The surface that the nanobody covered on its target, an HD/PDEase domain-containing protein from Eubacteriales, was largely helical and mixed aromatic side chains with glutamines and charged groups. All structures and binding effects described here were predicted by computation, and none was measured.

Target sequence, possibly a single domain of the protein: MYPTQEKAEALLAEARQQYDLVSQTHGRWDDHCRTAARCARAIAARCPGLDPDKAYVLGLLHDIGRRWGDGHLRHVYYGWQYMMQLGYDDAARICLTHSFQIQRMDAYIGRRDIPPQALNELEQALKAAVYDDYDRLIQLCDSIAGTDGPVDMAARMEDVRRRYGSYPQDKWDRNFELKGYFEHWAGAGLYQIVGAPRPL

Starting nanobody: QVQLVESGGGLVQAGGTLKLSCAASGSTSSIFLMAWYRQAPGKQRELVASIFINGVTIYADSVKGRFTISKDNAENTLYLRMNSLKPEDTAVYYCKAKRISRRAILAYWGQGTQVTVSS

Here is the predicted structure of the unmutated complex.
Amino acid sequence: MYPTQEKAEALLAEARQQYDLVSQTHGRWDDHCRTAARCARAIAARCPGLDPDKAYVLGLLHDIGRRWGDGHLRHVYYGWQYMMQLGYDDAARICLTHSFQIQRMDAYIGRRDIPPQALNELEQALKAAVYDDYDRLIQLCDSIAGTDGPVDMAARMEDVRRRYGSYPQDKWDRNFELKGYFEHWAGAGLYQIVGAPRPL
Amino acid sequence: QVQLVESGGGLVQAGGTLKLSCAASGSTSSIFLMAWYRQAPGKQRELVASIFINGVTIYADSVKGRFTISKDNAENTLYLRMNSLKPEDTAVYYCKAKRISRRAILAYWGQGTQVTVSS
Repeated sequence: MYPTQEKAEALLAEARQQYDLVSQTHGRWDDHCRTAARCARAIAARCPGLDPDKAYVLGLLHDIGRRWGDGHLRHVYYGWQYMMQLGYDDAARICLTHSFQIQRMDAYIGRRDIPPQALNELEQALKAAVYDDYDRLIQLCDSIAGTDGPVDMAARMEDVRRRYGSYPQDKWDRNFELKGYFEHWAGAGLYQIVGAPRPL
Repeated sequence: QVQLVESGGGLVQAGGTLKLSCAASGSTSSIFLMAWYRQAPGKQRELVASIFINGVTIYADSVKGRFTISKDNAENTLYLRMNSLKPEDTAVYYCKAKRISRRAILAYWGQGTQVTVSS
């Protein structure tokens, strides 16, 4: 279950409004989500068996938990819980899994800023999740989505490494595996499909 | 605003079965998730099982295949059927309900019920 594009756009607009009431940074996370959505749609359109409209909606919603502010792991938890409350199971799984190319809690880069019982709940859900090609697609698109368009994947990962002090090698390698997986399926290079990378 | 009352705990032999209940009252229409947690002596409170309003469930690895969470919406009652109980299942079991507001996820807890599994 996932919402229509019209409903997803309304949820994103509402989330932007609520975010601006509580945020100190006013980050452009919604523009990032729009980039991820466009990339996911473009890739899915070249992959037989994937639905480009579904891919677009899942890309739009993957960071919806930022409605509740500038959290790190908190946005994963809130997005997952929020989409579950609305009955959008497919979107909820994407919120849960989009930062977990490696299906383990220690693969998260950032602060684990939720209470211990929420962390335990999240970890059990992550262990139980069964990834499909939409999980893989949004993980790839998230790793290249800038606020003004797609960016070079290695440059984005290096920027994360610089800001957080490290980037797990298995997660780094997994992002390139995902790139190759979808390039093979689509029959074209990633940046031929989604457009030339923009500066960070 | 939401009150949760657990019952059904007790002493049981290893391999036995228990059924826990949690009656919810008050402003229950906005609850989107109910769950069972447990806390063994000297350990942190941990998730046992969750059930969302749409019927989706999550189980901790340690209880998967042995425990079943269910909810009776007409009676606003959460259940945990525990089969093949082990001494390691000995803990205080807590009922939890959650609702989401514009500002936060809000949690409500019951008082807990003791489950003791003897060898």

Residues are numbered sequentially along each chain, not by an antibody scheme. At the start, the nanobody's CDR3 lay against target Trp68, Tyr77, Tyr78 and Tyr82, its CDR2 against Trp80 and Met84, and its framework along the stretch from Gln117 to Lys127. Each round mutated the baseline, meaning the best design so far.

Following the first round's mutations, L33R, Y59H and R102H, the complex was predicted to be far less stable. In the binder, Leu33 of CDR1 had grazed target Gln81 and Glu121, Tyr59 of CDR2 had grazed Gln124, and Arg102 of CDR3 had made a backbone hydrogen bond to Trp68. The variant could not be placed reliably, so no single mutation could be blamed.

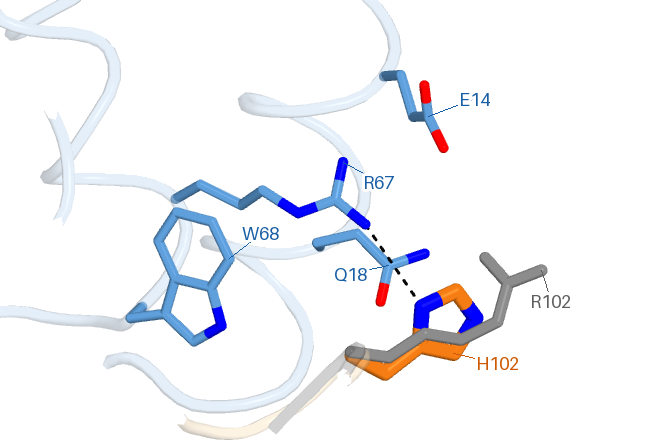
R102H near target Glu14, Gln18, Arg67 and Trp68, with the old side chain in gray, the new one in orange and target residues in blue. Only one of the repeated predictions is pictured each time, with dashes for its possible hydrogen bonds; the text follows the consensus of the predictions, so the two can differ.

The variant with F32L, T57I and K98Q was scored next, and its predicted binding was judged much worse. The binder's Phe32 had packed against target Gln81 and Gln85, while its Thr57 had no steady partner. Its Lys98, in CDR3, had hydrogen-bonded to target Tyr77 and Gln81 and formed a salt bridge with Glu121. No dependable pose emerged, but neutral glutamine cannot make that bridge, which may have contributed.

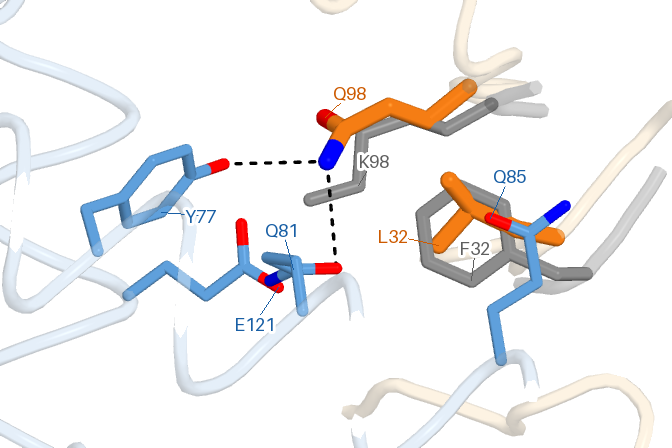
K98Q and F32L beside target Tyr77, Gln81, Gln85 and Glu121.

Against the baseline, F52Y with R102D likely won on binding. The binder's Phe52, in CDR2, had rested on target Trp80 and Met84; tyrosine kept the Met84 contact and hydrogen-bonded to Gln81. Asp102 retained the backbone bond to target Trp68 and added a salt bridge to Arg67, plausibly replacing repulsion between arginines with attraction.

Elsewhere, binder Lys96 paired with target Glu121 and binder Arg103 made a backbone bond to Arg74, while framework Tyr37 and Leu47 lost contacts with target Gln117, Asn120 and Glu121. Both mutations were carried forward, their separate contributions unknown.

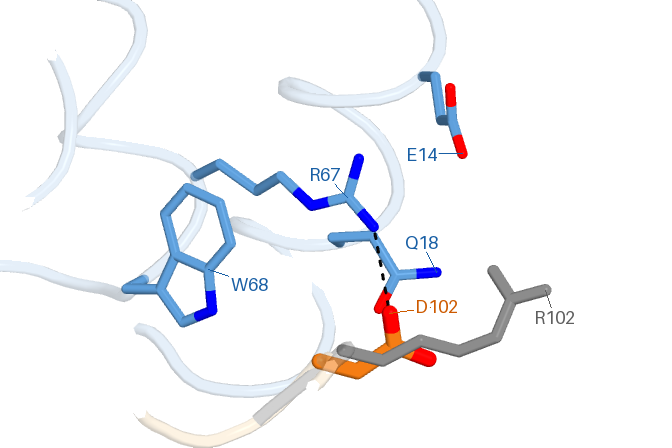
R102D with target Glu14, Gln18, Arg67 and Trp68.

With F32I and D102Y, the modelled complex became much less stable and had no well-defined arrangement. Isoleucine put a branched side chain where the binder's Phe32 ring had met target Gln81 and Gln85. Tyrosine removed the negative charge facing target Arg67, a plausible part of the loss.

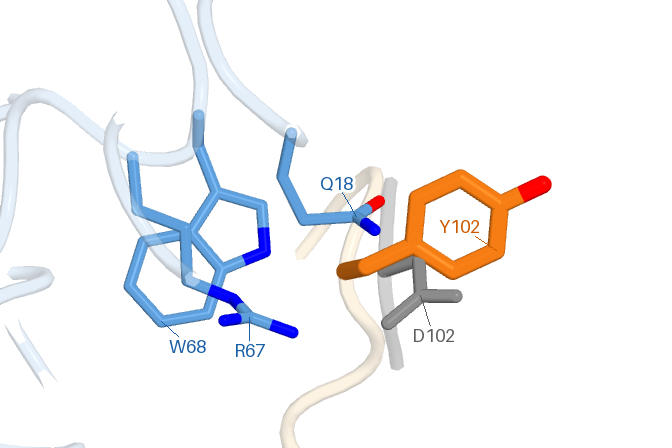
D102Y beside target Gln18, Arg67 and Trp68.

When Y52G, I100F and S101I were scored together, predicted binding was far worse. Glycine stripped away the binder ring that had reached target Gln81 and Met84. In CDR3, Ile100 had nestled against target Trp68, Tyr82 and Gln85, and Ser101 had bonded to Trp68 through the backbone. Lost packing or added bulk could have been responsible, but the pose was too uncertain to tell.

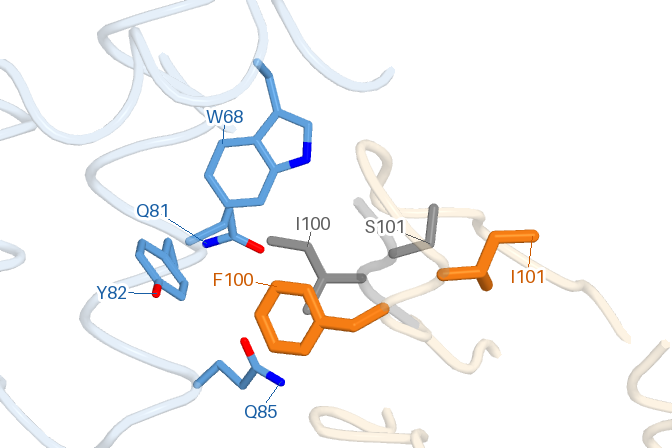
I100F and S101I, laid onto the baseline pose, with target Trp68, Gln81, Tyr82 and Gln85.

The pair Y52L and I100M likely lost to the baseline on binding by a wide margin. Leucine could not reproduce the hydrogen bond from binder Tyr52 to target Gln81, and methionine brought a longer, more flexible chain to the site by Trp68 and Tyr82. The model found no convincing placement, suggesting that hydrophobic character alone was not enough at one or both positions.

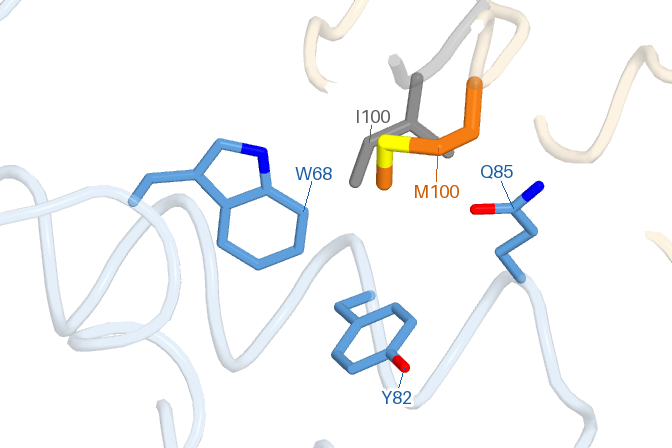
I100M among target Trp68, Tyr82 and Gln85.

After N54L and D102G, predicted stability fell sharply, and the binder's position was unresolved. Its Asn54, in CDR2, had lain against Gly87 in a target loop, where leucine offered no polar group. Glycine at binder position 102 gave up the bridge to target Arg67 and may also have loosened CDR3.

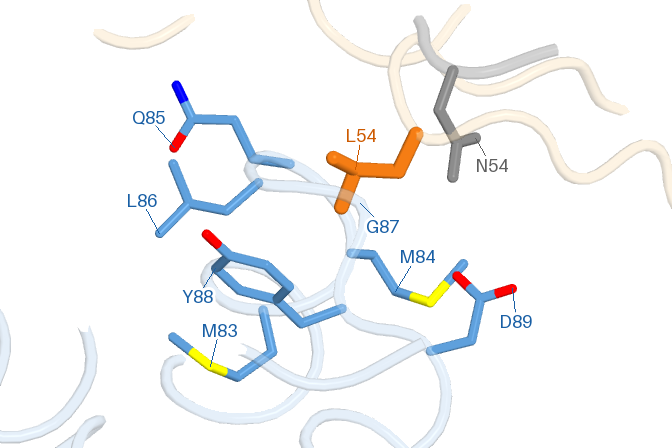
N54L, laid onto the baseline pose, beside the target segment from Met83 to Asp89, including Gly87.

Scored against the baseline, the N54H, K98H and D102Y variant was expected to bind much more weakly. Besides placing a ring near target Gly87, it altered the binder's partners for both Glu121 and Arg67. Histidine is shorter than lysine and mostly neutral, so both salt bridges were probably forfeited, although no reliable structure confirmed this.

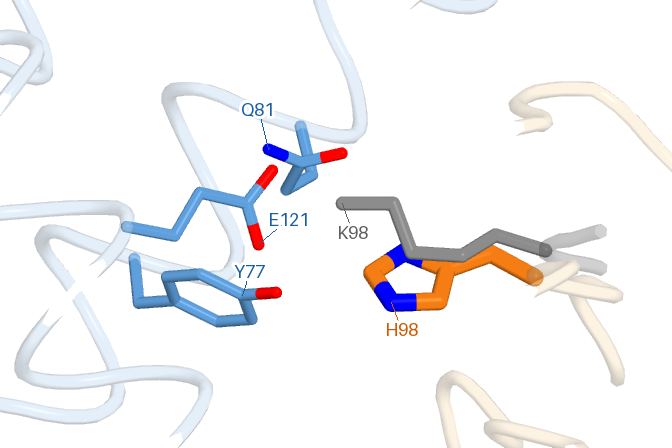
K98H facing target Tyr77, Gln81 and Glu121.

In the next round, F32Y with I105R likely lost heavily on binding. The binder's Ile105, in CDR3, had packed against target Tyr77, Tyr78 and Gln81, with a backbone bond to Tyr78. A long, charged arginine may have suited that aromatic patch poorly. With no trustworthy pose, however, the new hydroxyl at binder position 32, near target Gln81 and Gln85, also remained a suspect.

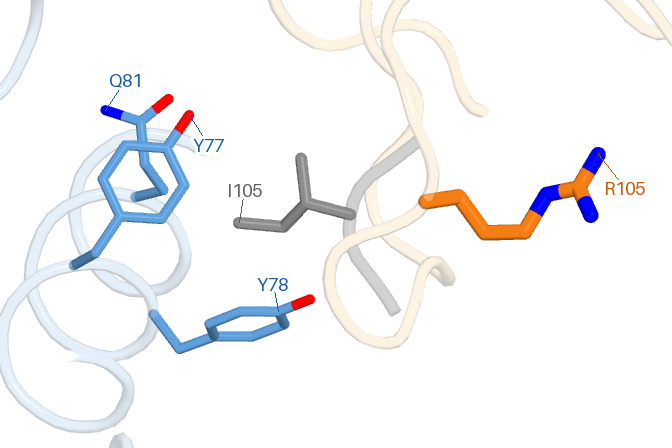
I105R, laid onto the baseline pose, against target Tyr77, Tyr78 and Gln81.

Following V56S and D102F, the complex was computed to be far less stable, and its geometry was left in doubt. The binder's Val56, in CDR2, had only brushed target Met84 and Asp89. The likelier cost therefore lay in facing target Arg67 with an uncharged ring in place of a carboxylate.

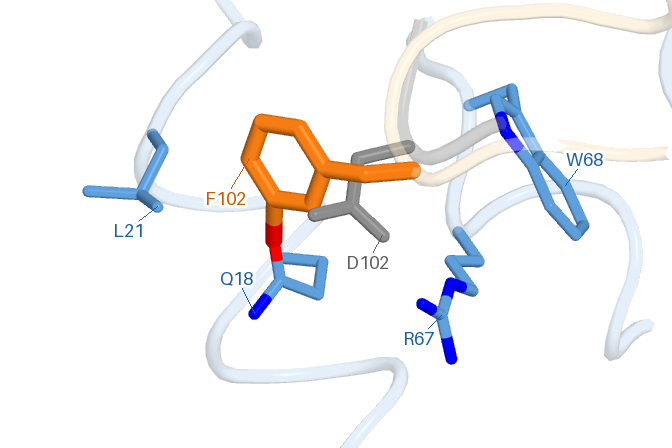
D102F near target Gln18, Leu21, Arg67 and Trp68.

The I58L and I100L variant was scored, and its predicted binding was judged better. In CDR2, binder Ile58 had made no steady contact in the baseline, whereas Leu58 packed against target Gln124 and Ala125. Binder Leu100 kept its contacts with target Trp68, Tyr82 and Gln85 and also reached Tyr78. Leucine is the same size as isoleucine but branches farther from the backbone, so the gain probably came from shape.

The binder's Tyr37 and Leu47 regained their lost contacts, while its Lys96 salt bridge and Arg103 backbone bond disappeared. Both leucines entered the baseline.

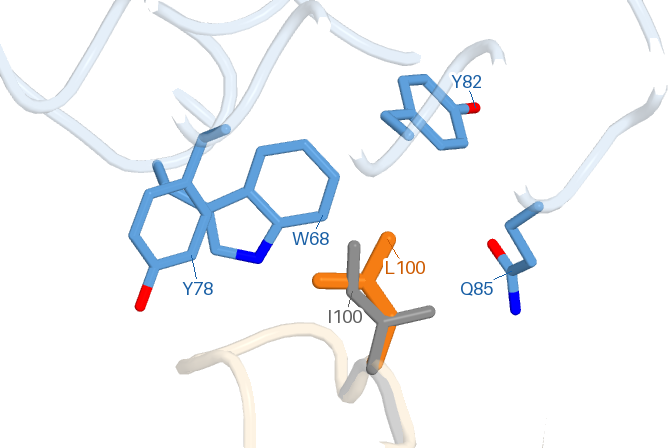
I100L among target Trp68, Tyr78, Tyr82 and Gln85.

Against that baseline, F32L, L33S and A104G together likely won on binding. Binder Leu32 packed against target Gln81 and Gln85 as phenylalanine had, Ser33 gave up the light touch on Gln81 and Glu121, and Gly104 grazed Trp68 and Tyr78 as alanine had. Binder Tyr52 returned to target Trp80 and lost its bond to Gln81.

These contacts did not clearly explain the gain, though smaller side chains may have let the loops settle. All three mutations were kept. F32L had also been in the second round's variant, so that loss probably reflected its companions or the earlier background.

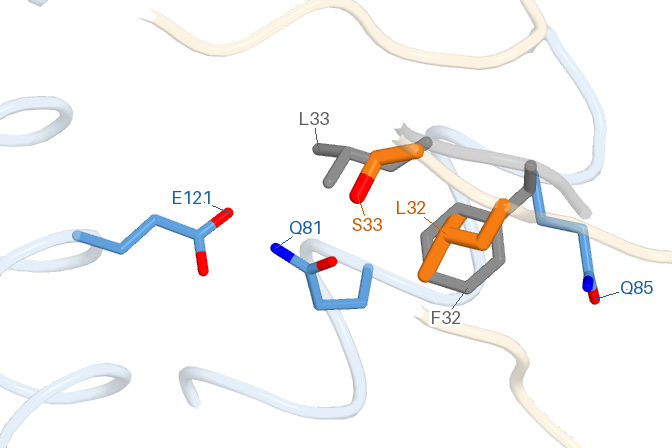
F32L and L33S near target Gln81, Gln85 and Glu121.

Once L100Y and G104N were introduced, the predicted complex was much less stable. Both enlarged CDR3 residues beside target Trp68 and Tyr78, where leucine had packed and glycine had made only glancing contact. Added bulk or polarity may have disturbed the loop, but no credible pose was available to show how.

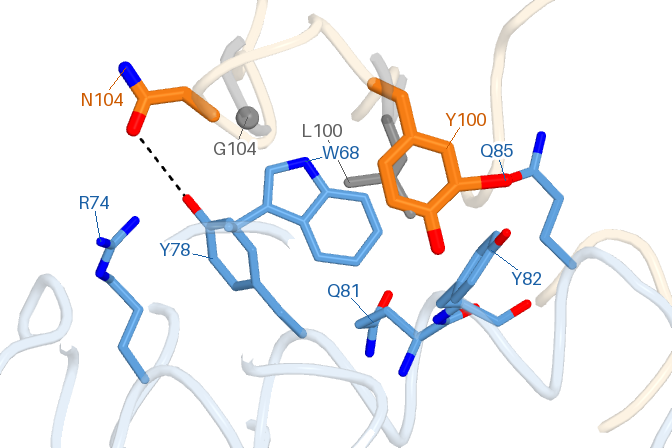
L100Y and G104N with target Trp68, Arg74, Tyr78, Gln81, Tyr82 and Gln85.

The variant carrying Y52G and D102S was judged far worse in predicted binding. In this baseline, binder Tyr52 covered target Trp80 and Met84 and hydrogen-bonded to Glu121, none of which a glycine side chain could do. Serine lacked the charge to pair with target Arg67. Either loss might explain why the binder could no longer be firmly positioned.

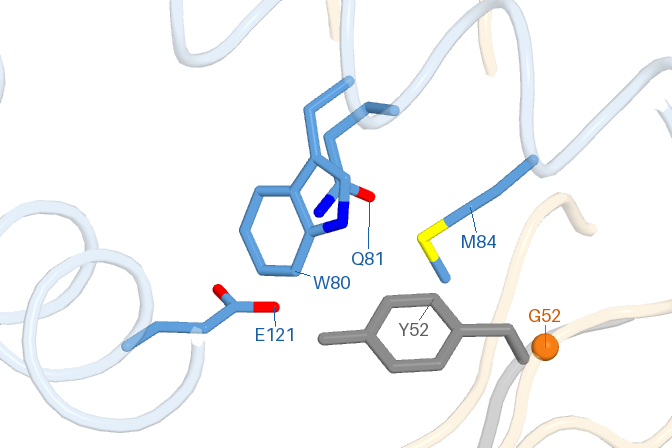
Y52G beside target Trp80, Gln81, Met84 and Glu121.

Compared with the baseline, K98R with I105N likely lost badly on binding, and the model settled on no clear pose. Arginine preserved the binder's positive charge, but its broader tip may not have matched the arrangement of target Tyr77, Gln81 and Glu121. Asparagine, meanwhile, put a polar amide where binder Ile105 had packed against target Tyr77 and Tyr78.

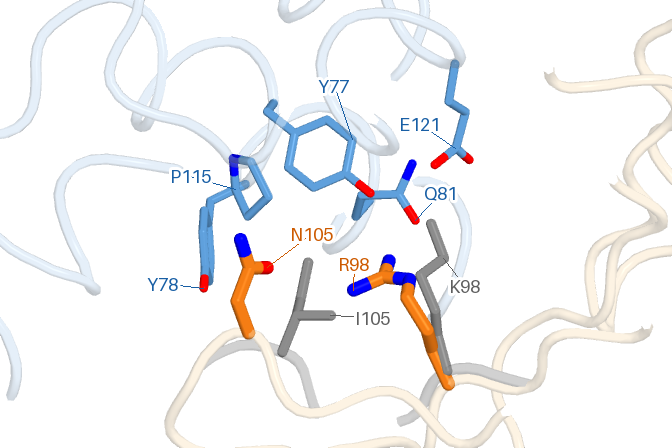
I105N and K98R, laid onto the baseline pose, with target Tyr77, Tyr78, Gln81, Pro115 and Glu121.

Following L100Y and G104M, the complex was predicted to be far less stable. This variant did yield a pose. Binder Tyr100 kept leucine's partners, added target Gln81 and hydrogen-bonded to the backbone of Tyr78 and Tyr82. Binder Met104 brushed target Trp68, Arg74 and Tyr78, and binder Arg103 gained a backbone bond to Arg74.

However, the binder's Asp102 lost its salt bridge to target Arg67, and its Asp61 lost a backbone bond to Gln124. The larger residues may have shifted the binder, so that new local contacts came at the expense of more valuable ones.

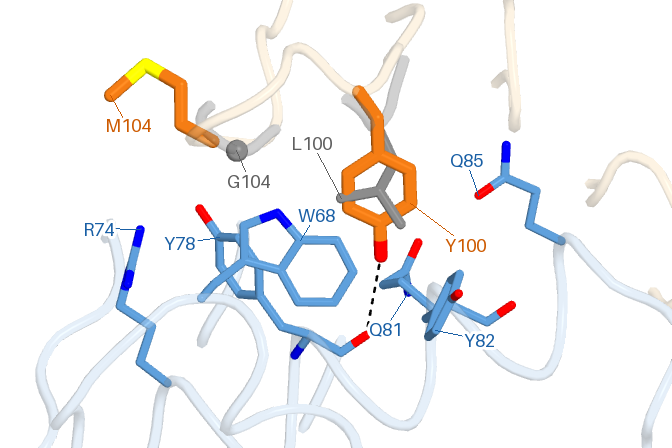
L100Y and G104M beside target Trp68, Arg74, Tyr78, Gln81, Tyr82 and Gln85.

The best design overall carried F32L, L33S, F52Y, I58L, I100L, R102D and A104G. It had a confidently modelled interface and was predicted to bind far better than the starting nanobody.

Final nanobody: QVQLVESGGGLVQAGGTLKLSCAASGSTSSILSMAWYRQAPGKQRELVASIYINGVTLYADSVKGRFTISKDNAENTLYLRMNSLKPEDTAVYYCKAKRLSDRGILAYWGQGTQVTVSS

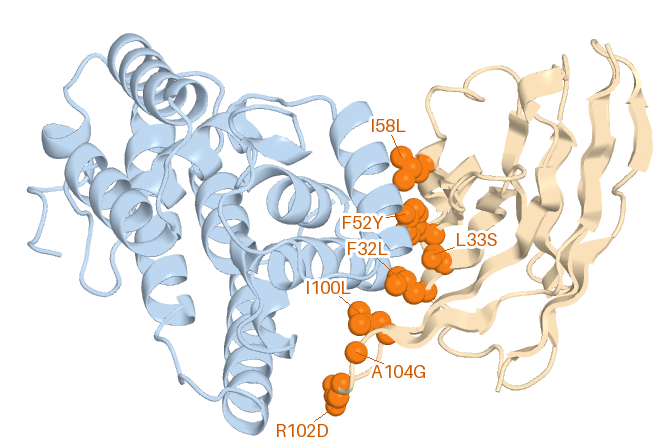
The whole final complex, with the target in pale blue, the binder in pale orange and the side chains that differ from the start as orange spheres.

For this target, the predictions favored a CDR3 that combined complementary charges with aliphatic packing. Binder Asp102 paired with target Arg67, and binder Lys98 engaged Tyr77, Gln81 and Glu121. Binder Leu100 and Ile105 lay against the aromatic surface of target Trp68, Tyr77, Tyr78 and Tyr82, while binder positions 101 and 102 held Trp68 through backbone hydrogen bonds.

Outside CDR3, they favored tyrosine at binder position 52 over target Trp80 and Met84, leucine at 58 against Gln124 and Ala125, and leucine at 32 against Gln81 and Gln85, accompanied by small residues at binder positions 33 and 104. Binder Asn54 hydrogen-bonded to target Asp89, and framework Tyr37, Leu47, Asp61 and Trp109 supported the interface along target Gln117 to Gln124.

The predictions disfavored variants that removed the binder's negative charge at 102, replaced Lys98, dropped the ring at 52, put aromatics or methionine at 100, placed bulkier residues than alanine at 104, or made 105 polar or charged. Because every round combined mutations, each of these preferences remained an inference from groups of changes.